Changing a minibinder against a Bacillus TRAG family protein

The surface covered by the binder on this TRAG family protein from Bacillus was mostly helical. It took in the N-terminal helix of the target, the loop and short helical segments that follow, and part of a helix near the C-terminus, with aliphatic side chains bordered by polar and acidic ones. The binder was a 74-residue minibinder with two helices joined by a loop.

Target sequence: MESATNLLAGIILYLNQRHGNLYYLDLEKVREFVQQAKEKDPYLLELSELLKKDHPAYQMFSVLALSAKETRQGTISTLLRILDEQQEQYEKLEKQREYLGFQY

Starting binder sequence: SSSEEAEEIIDELLARAESIYNDLMDIAEKAASSADSDDDDESESILKKMLKLLYDLHQIGREIDILIAIERAQ

Here is the predicted structure of the unmutated complex.
């Protein structure tokens, strides 16, 4: 759980710096990143090698990229599962508000 | 006028988006720099909070895009 949380934090910081202040972060962009990291095992290592060491995401990507493959793939799979579960939960809430007319 | 009302709503949505964005960055930066590793429930709570903020930010962006599209159609 902590590794998945750190990975998500790193992804958010990476996407924010890449796209600037006017870019709206969203779950789809995060999911695309995680899917690429799942499909291409060296993805996080290659990104960490392109980042400056003072980049806020550098340490998060480097630590996971240098871990054992099973640990890295397990962390990525855990984050994907949680993303899918939360997206489904939000879609339920959206339908509920639409039917009941409530505002949150 | 209805154009002035839409601009006021967009300004309010932008202020809300900025607040959510700042909260998200604070949490992500703390998570990235923190050595707090022992509490799986706290870690999961932090993760779900980041996901909720991402979702809220996206929804506000959609609302703004809709309002802009309506103004351009007029």

None of these binders was made or assayed, and all structures and effects on binding are computed predictions. Each trial made changes to the baseline, the best binder up to that point, and was compared with it.

Trial 1 was p.Ser43Lys/p.Arg62Ser, both in the second helix. Ser43 had packed against target Met1 and Glu2 and shared a backbone hydrogen bond with Thr5, while Arg62 had formed a salt bridge with target Glu94. The pair was predicted to be neutral, and the baseline stayed. Lys43 kept the Thr5 bond and added one to target Asn6, whereas Ser62 had no stable contact. A gain and a loss may have cancelled, or neither mattered much.

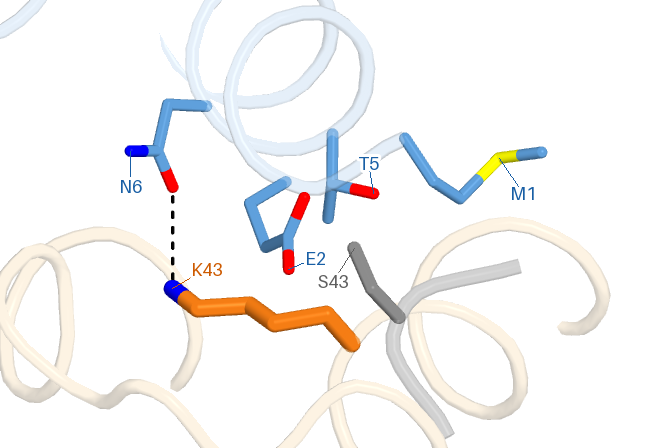
The p.Ser43Lys change near target Met1, Glu2, Thr5 and Asn6, with the old side chain in gray, the new one in orange and target residues in blue. Here and below, any dashes link polar atoms that lie close in one sampled model; some don't hold up in repeat predictions, and the text doesn't count them.

Trial 2 tested p.Tyr21Gln/p.Met50Tyr. Tyr21, in the first helix, had packed on and hydrogen-bonded to target Asn16. Met50, in the second, had rested on target Leu8, Ala9 and Ile12. Predicted affinity was lower. Gln21 left Asn16 for target Tyr24, and Tyr50 covered the same patch as before, but binder Leu47 and Leu51 each lost some packing. A rigid ring may fit this aliphatic surface less well than flexible methionine, although the lost hydrogen bond could also account for the result.

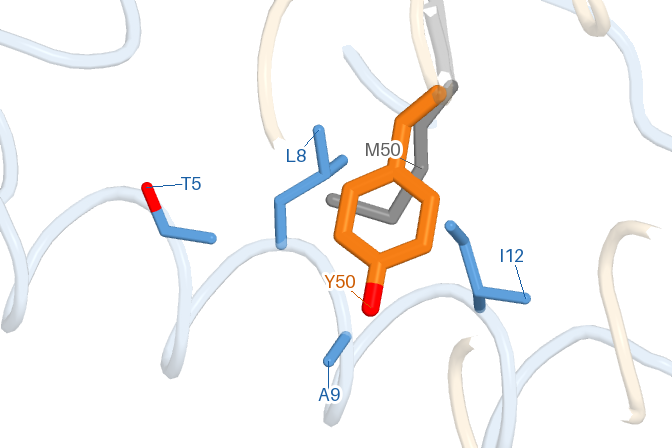
The p.Met50Tyr change beside target Thr5, Leu8, Ala9 and Ile12.

Trial 3 combined p.Ala35Ser/p.Leu51Ile. Ala35, in the loop, had only grazed target Glu2, and Leu51, in the second helix, had packed among target Leu8, Leu27, Leu83 and Gln86. Predicted affinity rose, and both changes entered the baseline. Ser35 had no lasting contact, and Ile51 lay against target Ile82, Leu83 and Gln86. Binder Leu54 gained a backbone-to-backbone hydrogen bond with target Leu27, and binder Leu24 reached target Leu25. The β-branched isoleucine may have let the helix settle differently, but its effect was not isolated.

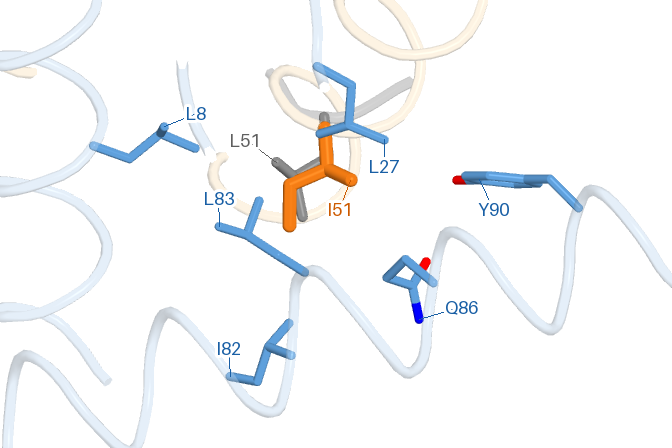
The p.Leu51Ile change among target Leu8, Leu27, Ile82, Leu83, Gln86 and Tyr90.

In trial 4 the changes were p.Leu24Tyr/p.Ser37His. Leu24, in the first helix, had packed on target Ile12 and Leu25, and Ser37, in the loop, had shared a backbone hydrogen bond with target Glu2. Predicted affinity fell sharply. The complex could not be modelled reliably, so no new contacts could be read. Tyrosine may have been too large for the space leucine filled.

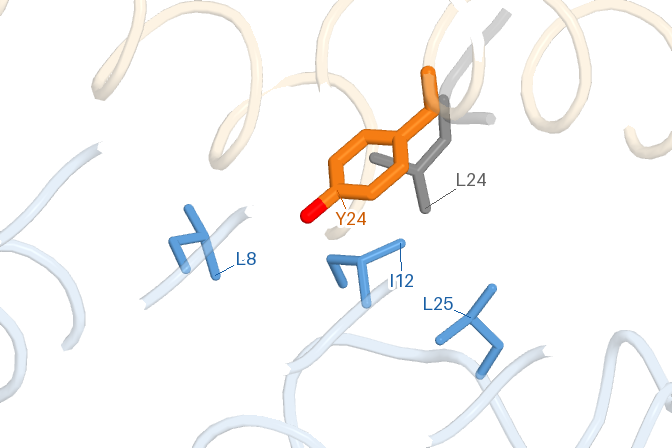
The p.Leu24Tyr change near target Leu8, Ile12 and Leu25.

Trial 5 introduced p.Asp36Gly/p.Ile51Thr. Asp36, in the loop, had sat close to the like charge of target Glu2, and Ile51 had touched target Ile82, Leu83 and Gln86. These changes were expected to hurt binding. Gly36 removed the repulsion, but Thr51 no longer reached Ile82. Threonine keeps the branching of isoleucine while being smaller and polar, which probably suited this hydrophobic spot poorly.

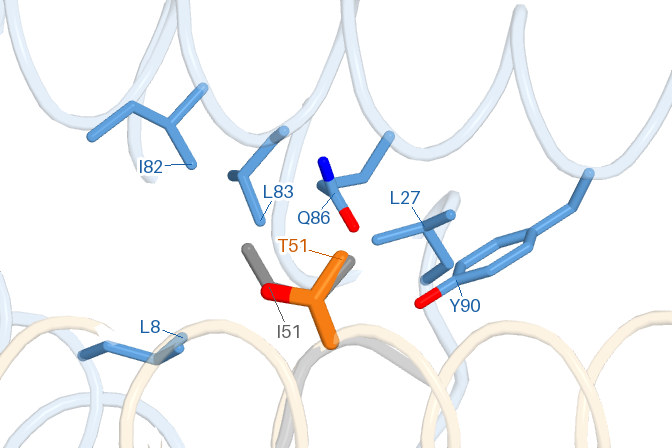
The p.Ile51Thr change among target Leu8, Leu27, Ile82, Leu83, Gln86 and Tyr90.

Trial 6 was p.Leu24Tyr/p.Asp36Lys, replacing the leucine on target Ile12 and Leu25 and the aspartate near target Glu2. The pair was predicted to be strongly deleterious. Again no trustworthy arrangement of the complex emerged. Lysine should in principle suit a nearby glutamate, so suspicion fell on the tyrosine shared with trial 4.

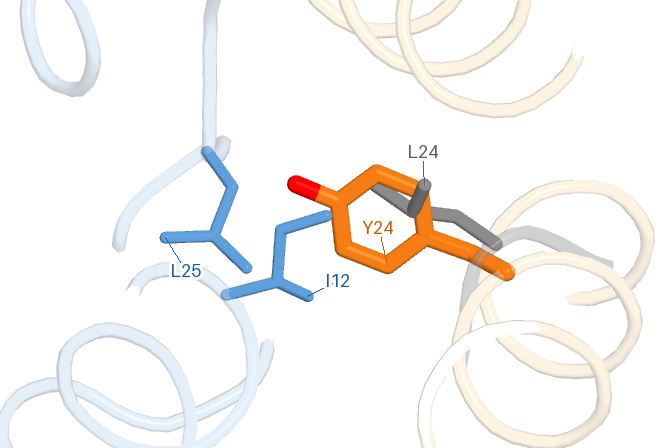
The p.Leu24Tyr change next to target Ile12 and Leu25.

Trial 7 paired p.Ile51Leu/p.Leu57Ile in the second helix. Ile51 had packed on target Ile82, Leu83 and Gln86, and Leu57 had brushed target Leu25 and Asp26. Predicted affinity was much lower. Leu51 kept those partners and added target Leu8, while Ile57 only brushed Leu25. However, the backbone bond from binder Leu54 to target Leu27 disappeared, as did the packing of binder Leu24 on target Leu25. Both had arrived with Ile51, suggesting that it influenced how the binder sat, though Ile57 may have contributed to the fall.

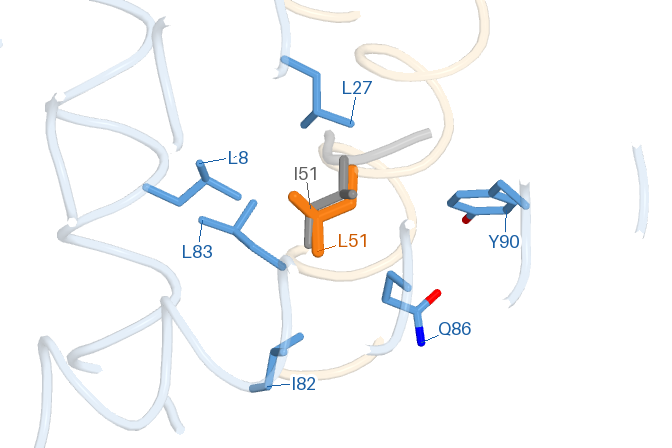
The p.Ile51Leu change among target Leu8, Leu27, Ile82, Leu83, Gln86 and Tyr90.

Trial 8 made the changes p.Ala32Ile/p.Lys52Met. Ala32, in the first helix, had been in marginal contact with target Ala9, Leu13 and Met60. Lys52, in the second, had packed on target Tyr90. The combination was expected to reduce affinity. Ile32 packed on Ala9 and Leu13, but Met52 scarcely met Tyr90, and binder His58 lost a hydrogen bond to target Asp26. The added hydrophobic contact apparently did not offset these losses.

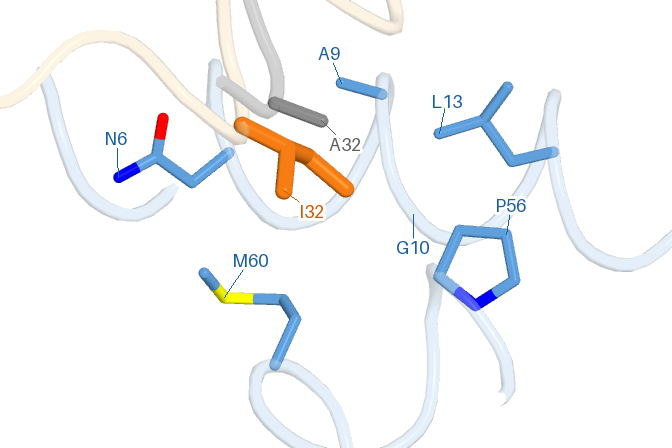
The p.Ala32Ile change near target Asn6, Ala9, Gly10, Leu13, Pro56 and Met60.

For trial 9 the pair was p.Ser43Asn/p.Met50Tyr. Ser43 had contacted target Met1, Glu2 and Thr5, and Met50 had lain on target Leu8, Ala9 and Ile12. A large fall in predicted affinity followed. Asn43 preserved the contacts of serine. Tyr50 spread onto target Thr5, which binder Leu47 ceased to touch, and binder Leu24 lost target Leu25. As in trial 2, the ring may have displaced its neighbors.

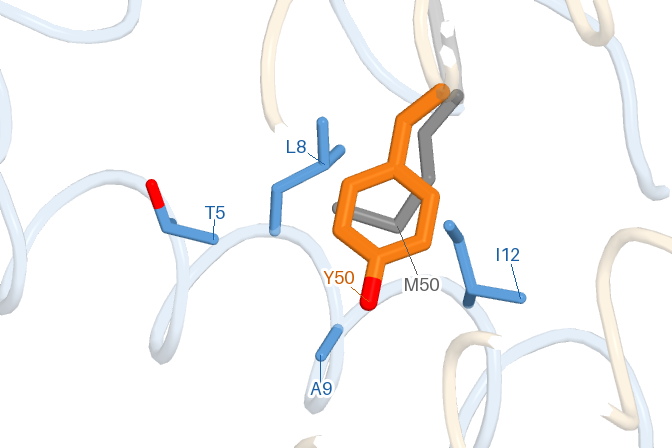
The p.Met50Tyr change against target Thr5, Leu8, Ala9 and Ile12.

Trial 10 tested p.Leu14Tyr/p.Lys52Gln. Leu14, in the first helix, had packed on target Tyr23, and Lys52 on target Tyr90. This was predicted to be deleterious. Tyr14 stayed on Tyr23, whereas Gln52 hardly reached Tyr90 and binder His58 lost its packing on target Asp26. The long, positively charged lysine may suit an aromatic ring better than glutamine or methionine does.

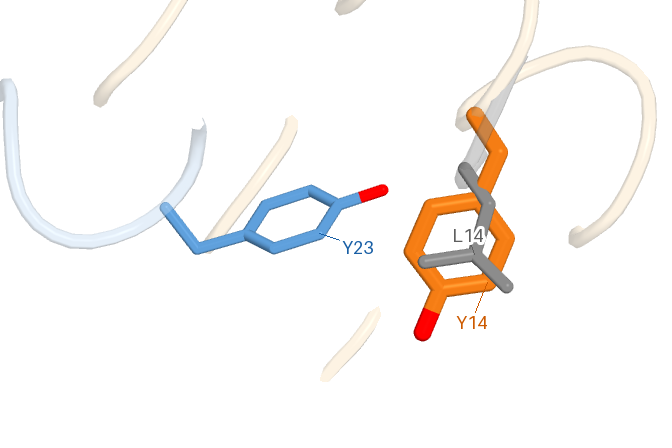
The p.Leu14Tyr change beside target Tyr23.

Trial 11 was p.Leu47Phe/p.Tyr55Met, in the second helix. Leu47 had packed on target Ala4, Thr5, Leu8 and Ile82. Tyr55 had touched target Leu27, Gln87, Tyr90, Glu91 and Glu94, with a hydrogen bond to the last. Predicted affinity fell. Phe47 extended to target Met1 and Leu79, but binder Ile51 lost target Ile82. Met55 touched only target Gln86 and Tyr90. Losing the broad ring and hydroxyl of tyrosine probably cost more than phenylalanine could add.

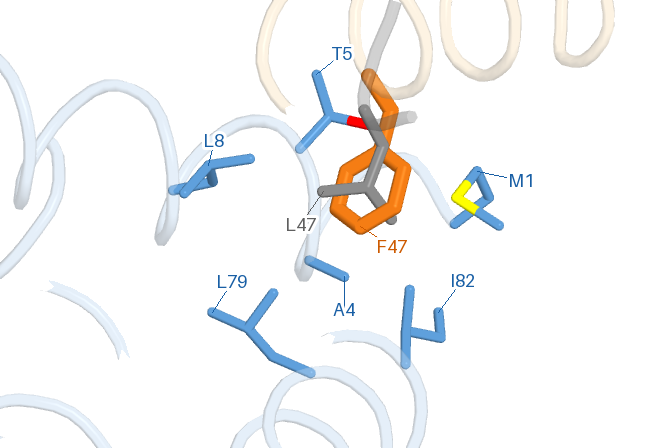
The p.Leu47Phe change among target Met1, Ala4, Thr5, Leu8, Leu79 and Ile82.

In trial 12 the changes were p.Tyr21Ser/p.Lys52Ile. Tyr21 had hydrogen-bonded to target Asn16 and packed on it and on Leu22, while Lys52 had lain against target Tyr90. The pair was expected to hurt binding. Ser21 kept only Leu22, Ile52 merely grazed target Gln86, and binder Met25 and Leu54 both lost target Ile12. Each replacement seemed too short to reach the former partner, Asn16 or Tyr90.

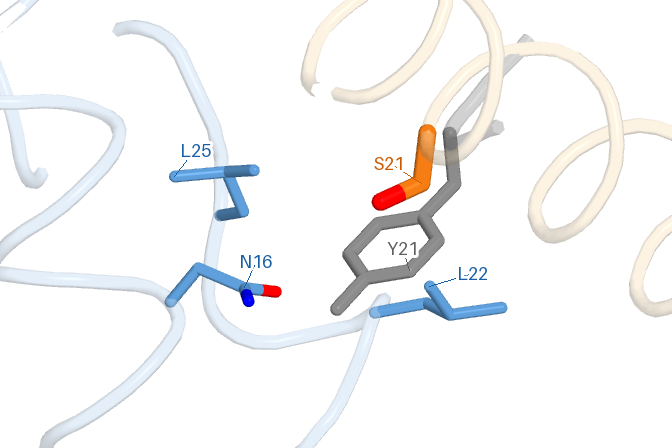
The p.Tyr21Ser change near target Asn16, Leu22 and Leu25.

Trial 13 combined p.Leu14Tyr/p.Ser43Asp. Leu14 had touched target Tyr23, and Ser43 target Met1, Glu2 and Thr5. Predicted affinity was essentially unchanged, and the baseline was retained. Tyr14 kept its partner, and Asp43 kept the backbone bond to Thr5 despite placing a negative charge near Glu2. A bond that uses the main chain could explain the tolerance at position 43. The result also pointed to Gln52 as the likelier liability in trial 10.

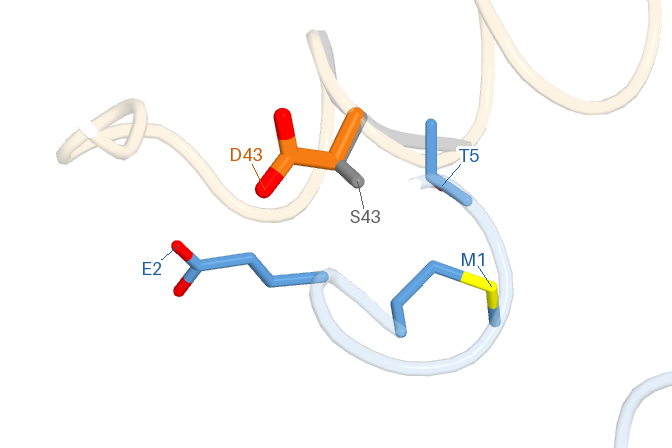
The p.Ser43Asp change near target Met1, Glu2 and Thr5.

Trial 14 introduced p.Leu24Phe/p.Leu54Glu. Leu24 had packed on target Ile12 and Leu25. Leu54, in the second helix, had touched target Ile12, Leu25, Asp26, Leu27 and Val30, with a backbone bond to Leu27. The changes were expected to reduce affinity greatly. No dependable model of the complex was obtained. Another ring at position 24 could have been responsible, as could a carboxylate buried among hydrophobic residues and next to Asp26.

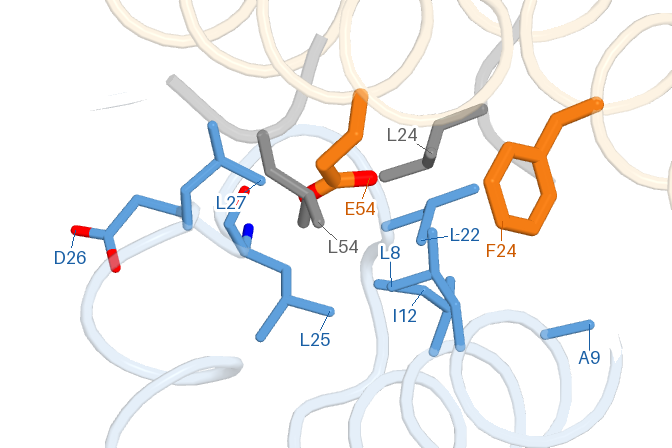
The p.Leu24Phe/p.Leu54Glu changes near target Leu8, Ala9, Ile12, Leu22, Leu25, Asp26 and Leu27.

Trial 15 was p.Asp23Asn/p.Gly61Tyr, in the first and second helices respectively. Neither old residue had held a stable contact with the target. Predicted affinity was higher, and both changes joined the baseline. Asn23 still had no partner. Tyr61 packed on target Tyr23 and Asp26, hydrogen-bonded to the backbone of target Leu22 and shared a backbone bond with target Tyr23. Binder Ile64 and Asp65 also engaged that tyrosine, while binder Leu14 let go of it. The new ring probably filled space that glycine had left empty, and replacing glycine may have steadied the helix, though a contribution from Asn23 could not be excluded.

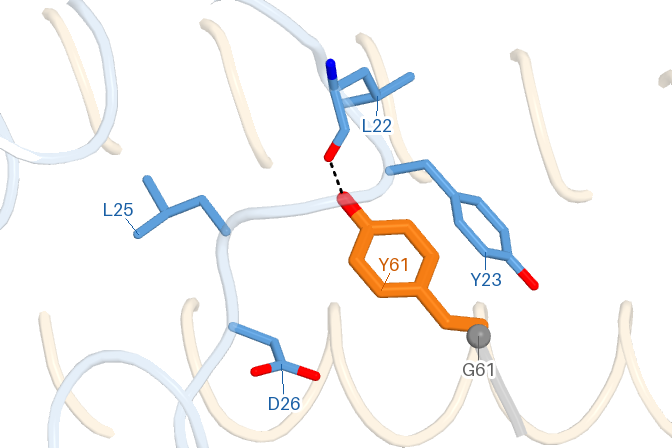
The p.Gly61Tyr change beside target Leu22, Tyr23, Leu25 and Asp26.

Trial 16 paired p.Leu14Glu/p.Ala17Gly in the first helix. Leu14 had by then only skimmed target Leu22, on which Ala17 packed. The pair was predicted to be deleterious. Glu14 hydrogen-bonded to target Tyr23, but binder Asp65 lost its own bond to that residue, and binder Leu54 lost its backbone bond to target Leu27. Gly17 hardly touched Leu22. One polar contact seemed merely to have replaced another while a useful methyl group was removed.

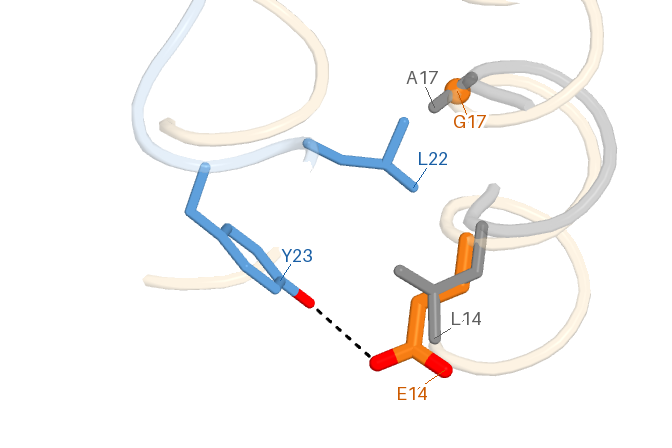
The p.Leu14Glu/p.Ala17Gly changes near target Leu22 and Tyr23.

Trial 17 tested p.Ala17Gly/p.Asp56Leu. Ala17 had packed on target Leu22, and Asp56, in the second helix, had no regular partner. Predicted affinity was lower. Neither new residue held a contact, and binder Asp65 again lost its bond to target Tyr23. The shared glycine was the likely cause here and in trial 16, since it removes packing and tends to loosen a helix.

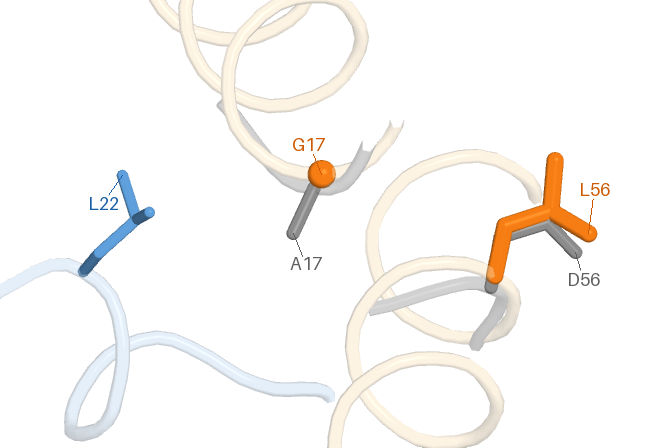
The p.Ala17Gly/p.Asp56Leu changes, shown with target Leu22.

The best design overall came from trial 15 and carried p.Asp23Asn/p.Ala35Ser/p.Leu51Ile/p.Gly61Tyr. Its predicted affinity was much higher than that of the starting binder, and its interface was modelled with confidence.

Final binder sequence: SSSEEAEEIIDELLARAESIYNNLMDIAEKAASSSDSDDDDESESILKKMIKLLYDLHQIYREIDILIAIERAQ

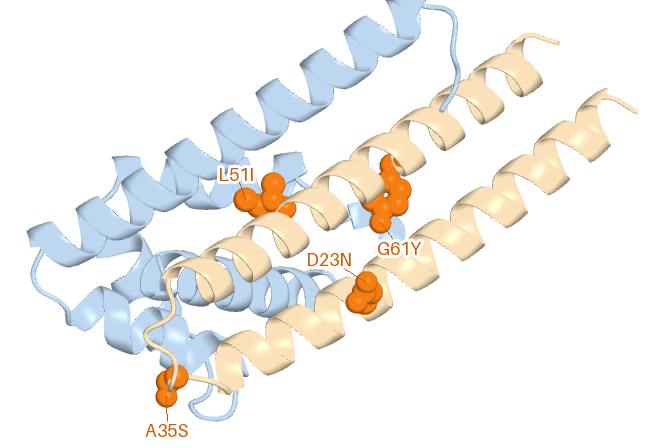
The whole final complex, with the target in pale blue, the binder in pale orange and the side chains that differ from the start as orange spheres.

For this target, the predictions favored an aliphatic core: binder Leu24, Leu47, Met50 and Leu54 over the surface around target Leu8, Ile12 and Leu27, with Ile51 against target Ile82 and Leu83. Around that core they favored tyrosines able both to pack and to hydrogen-bond, namely binder Tyr21 by target Asn16 and Leu22, Tyr55 by target Tyr90 and Glu94, and Tyr61 by target Leu22 and Tyr23. Binder Lys52 on target Tyr90 and binder Ala17 on target Leu22 also appeared worth keeping, while position 43 seemed to accept either charge.

With the caution that every change was made as part of a pair, the predictions argued against aromatic rings at binder positions 24 and 50, threonine at 51, glutamate at 54, glycine at 17, and giving up Tyr21, Lys52 or Tyr55 for extra contact elsewhere.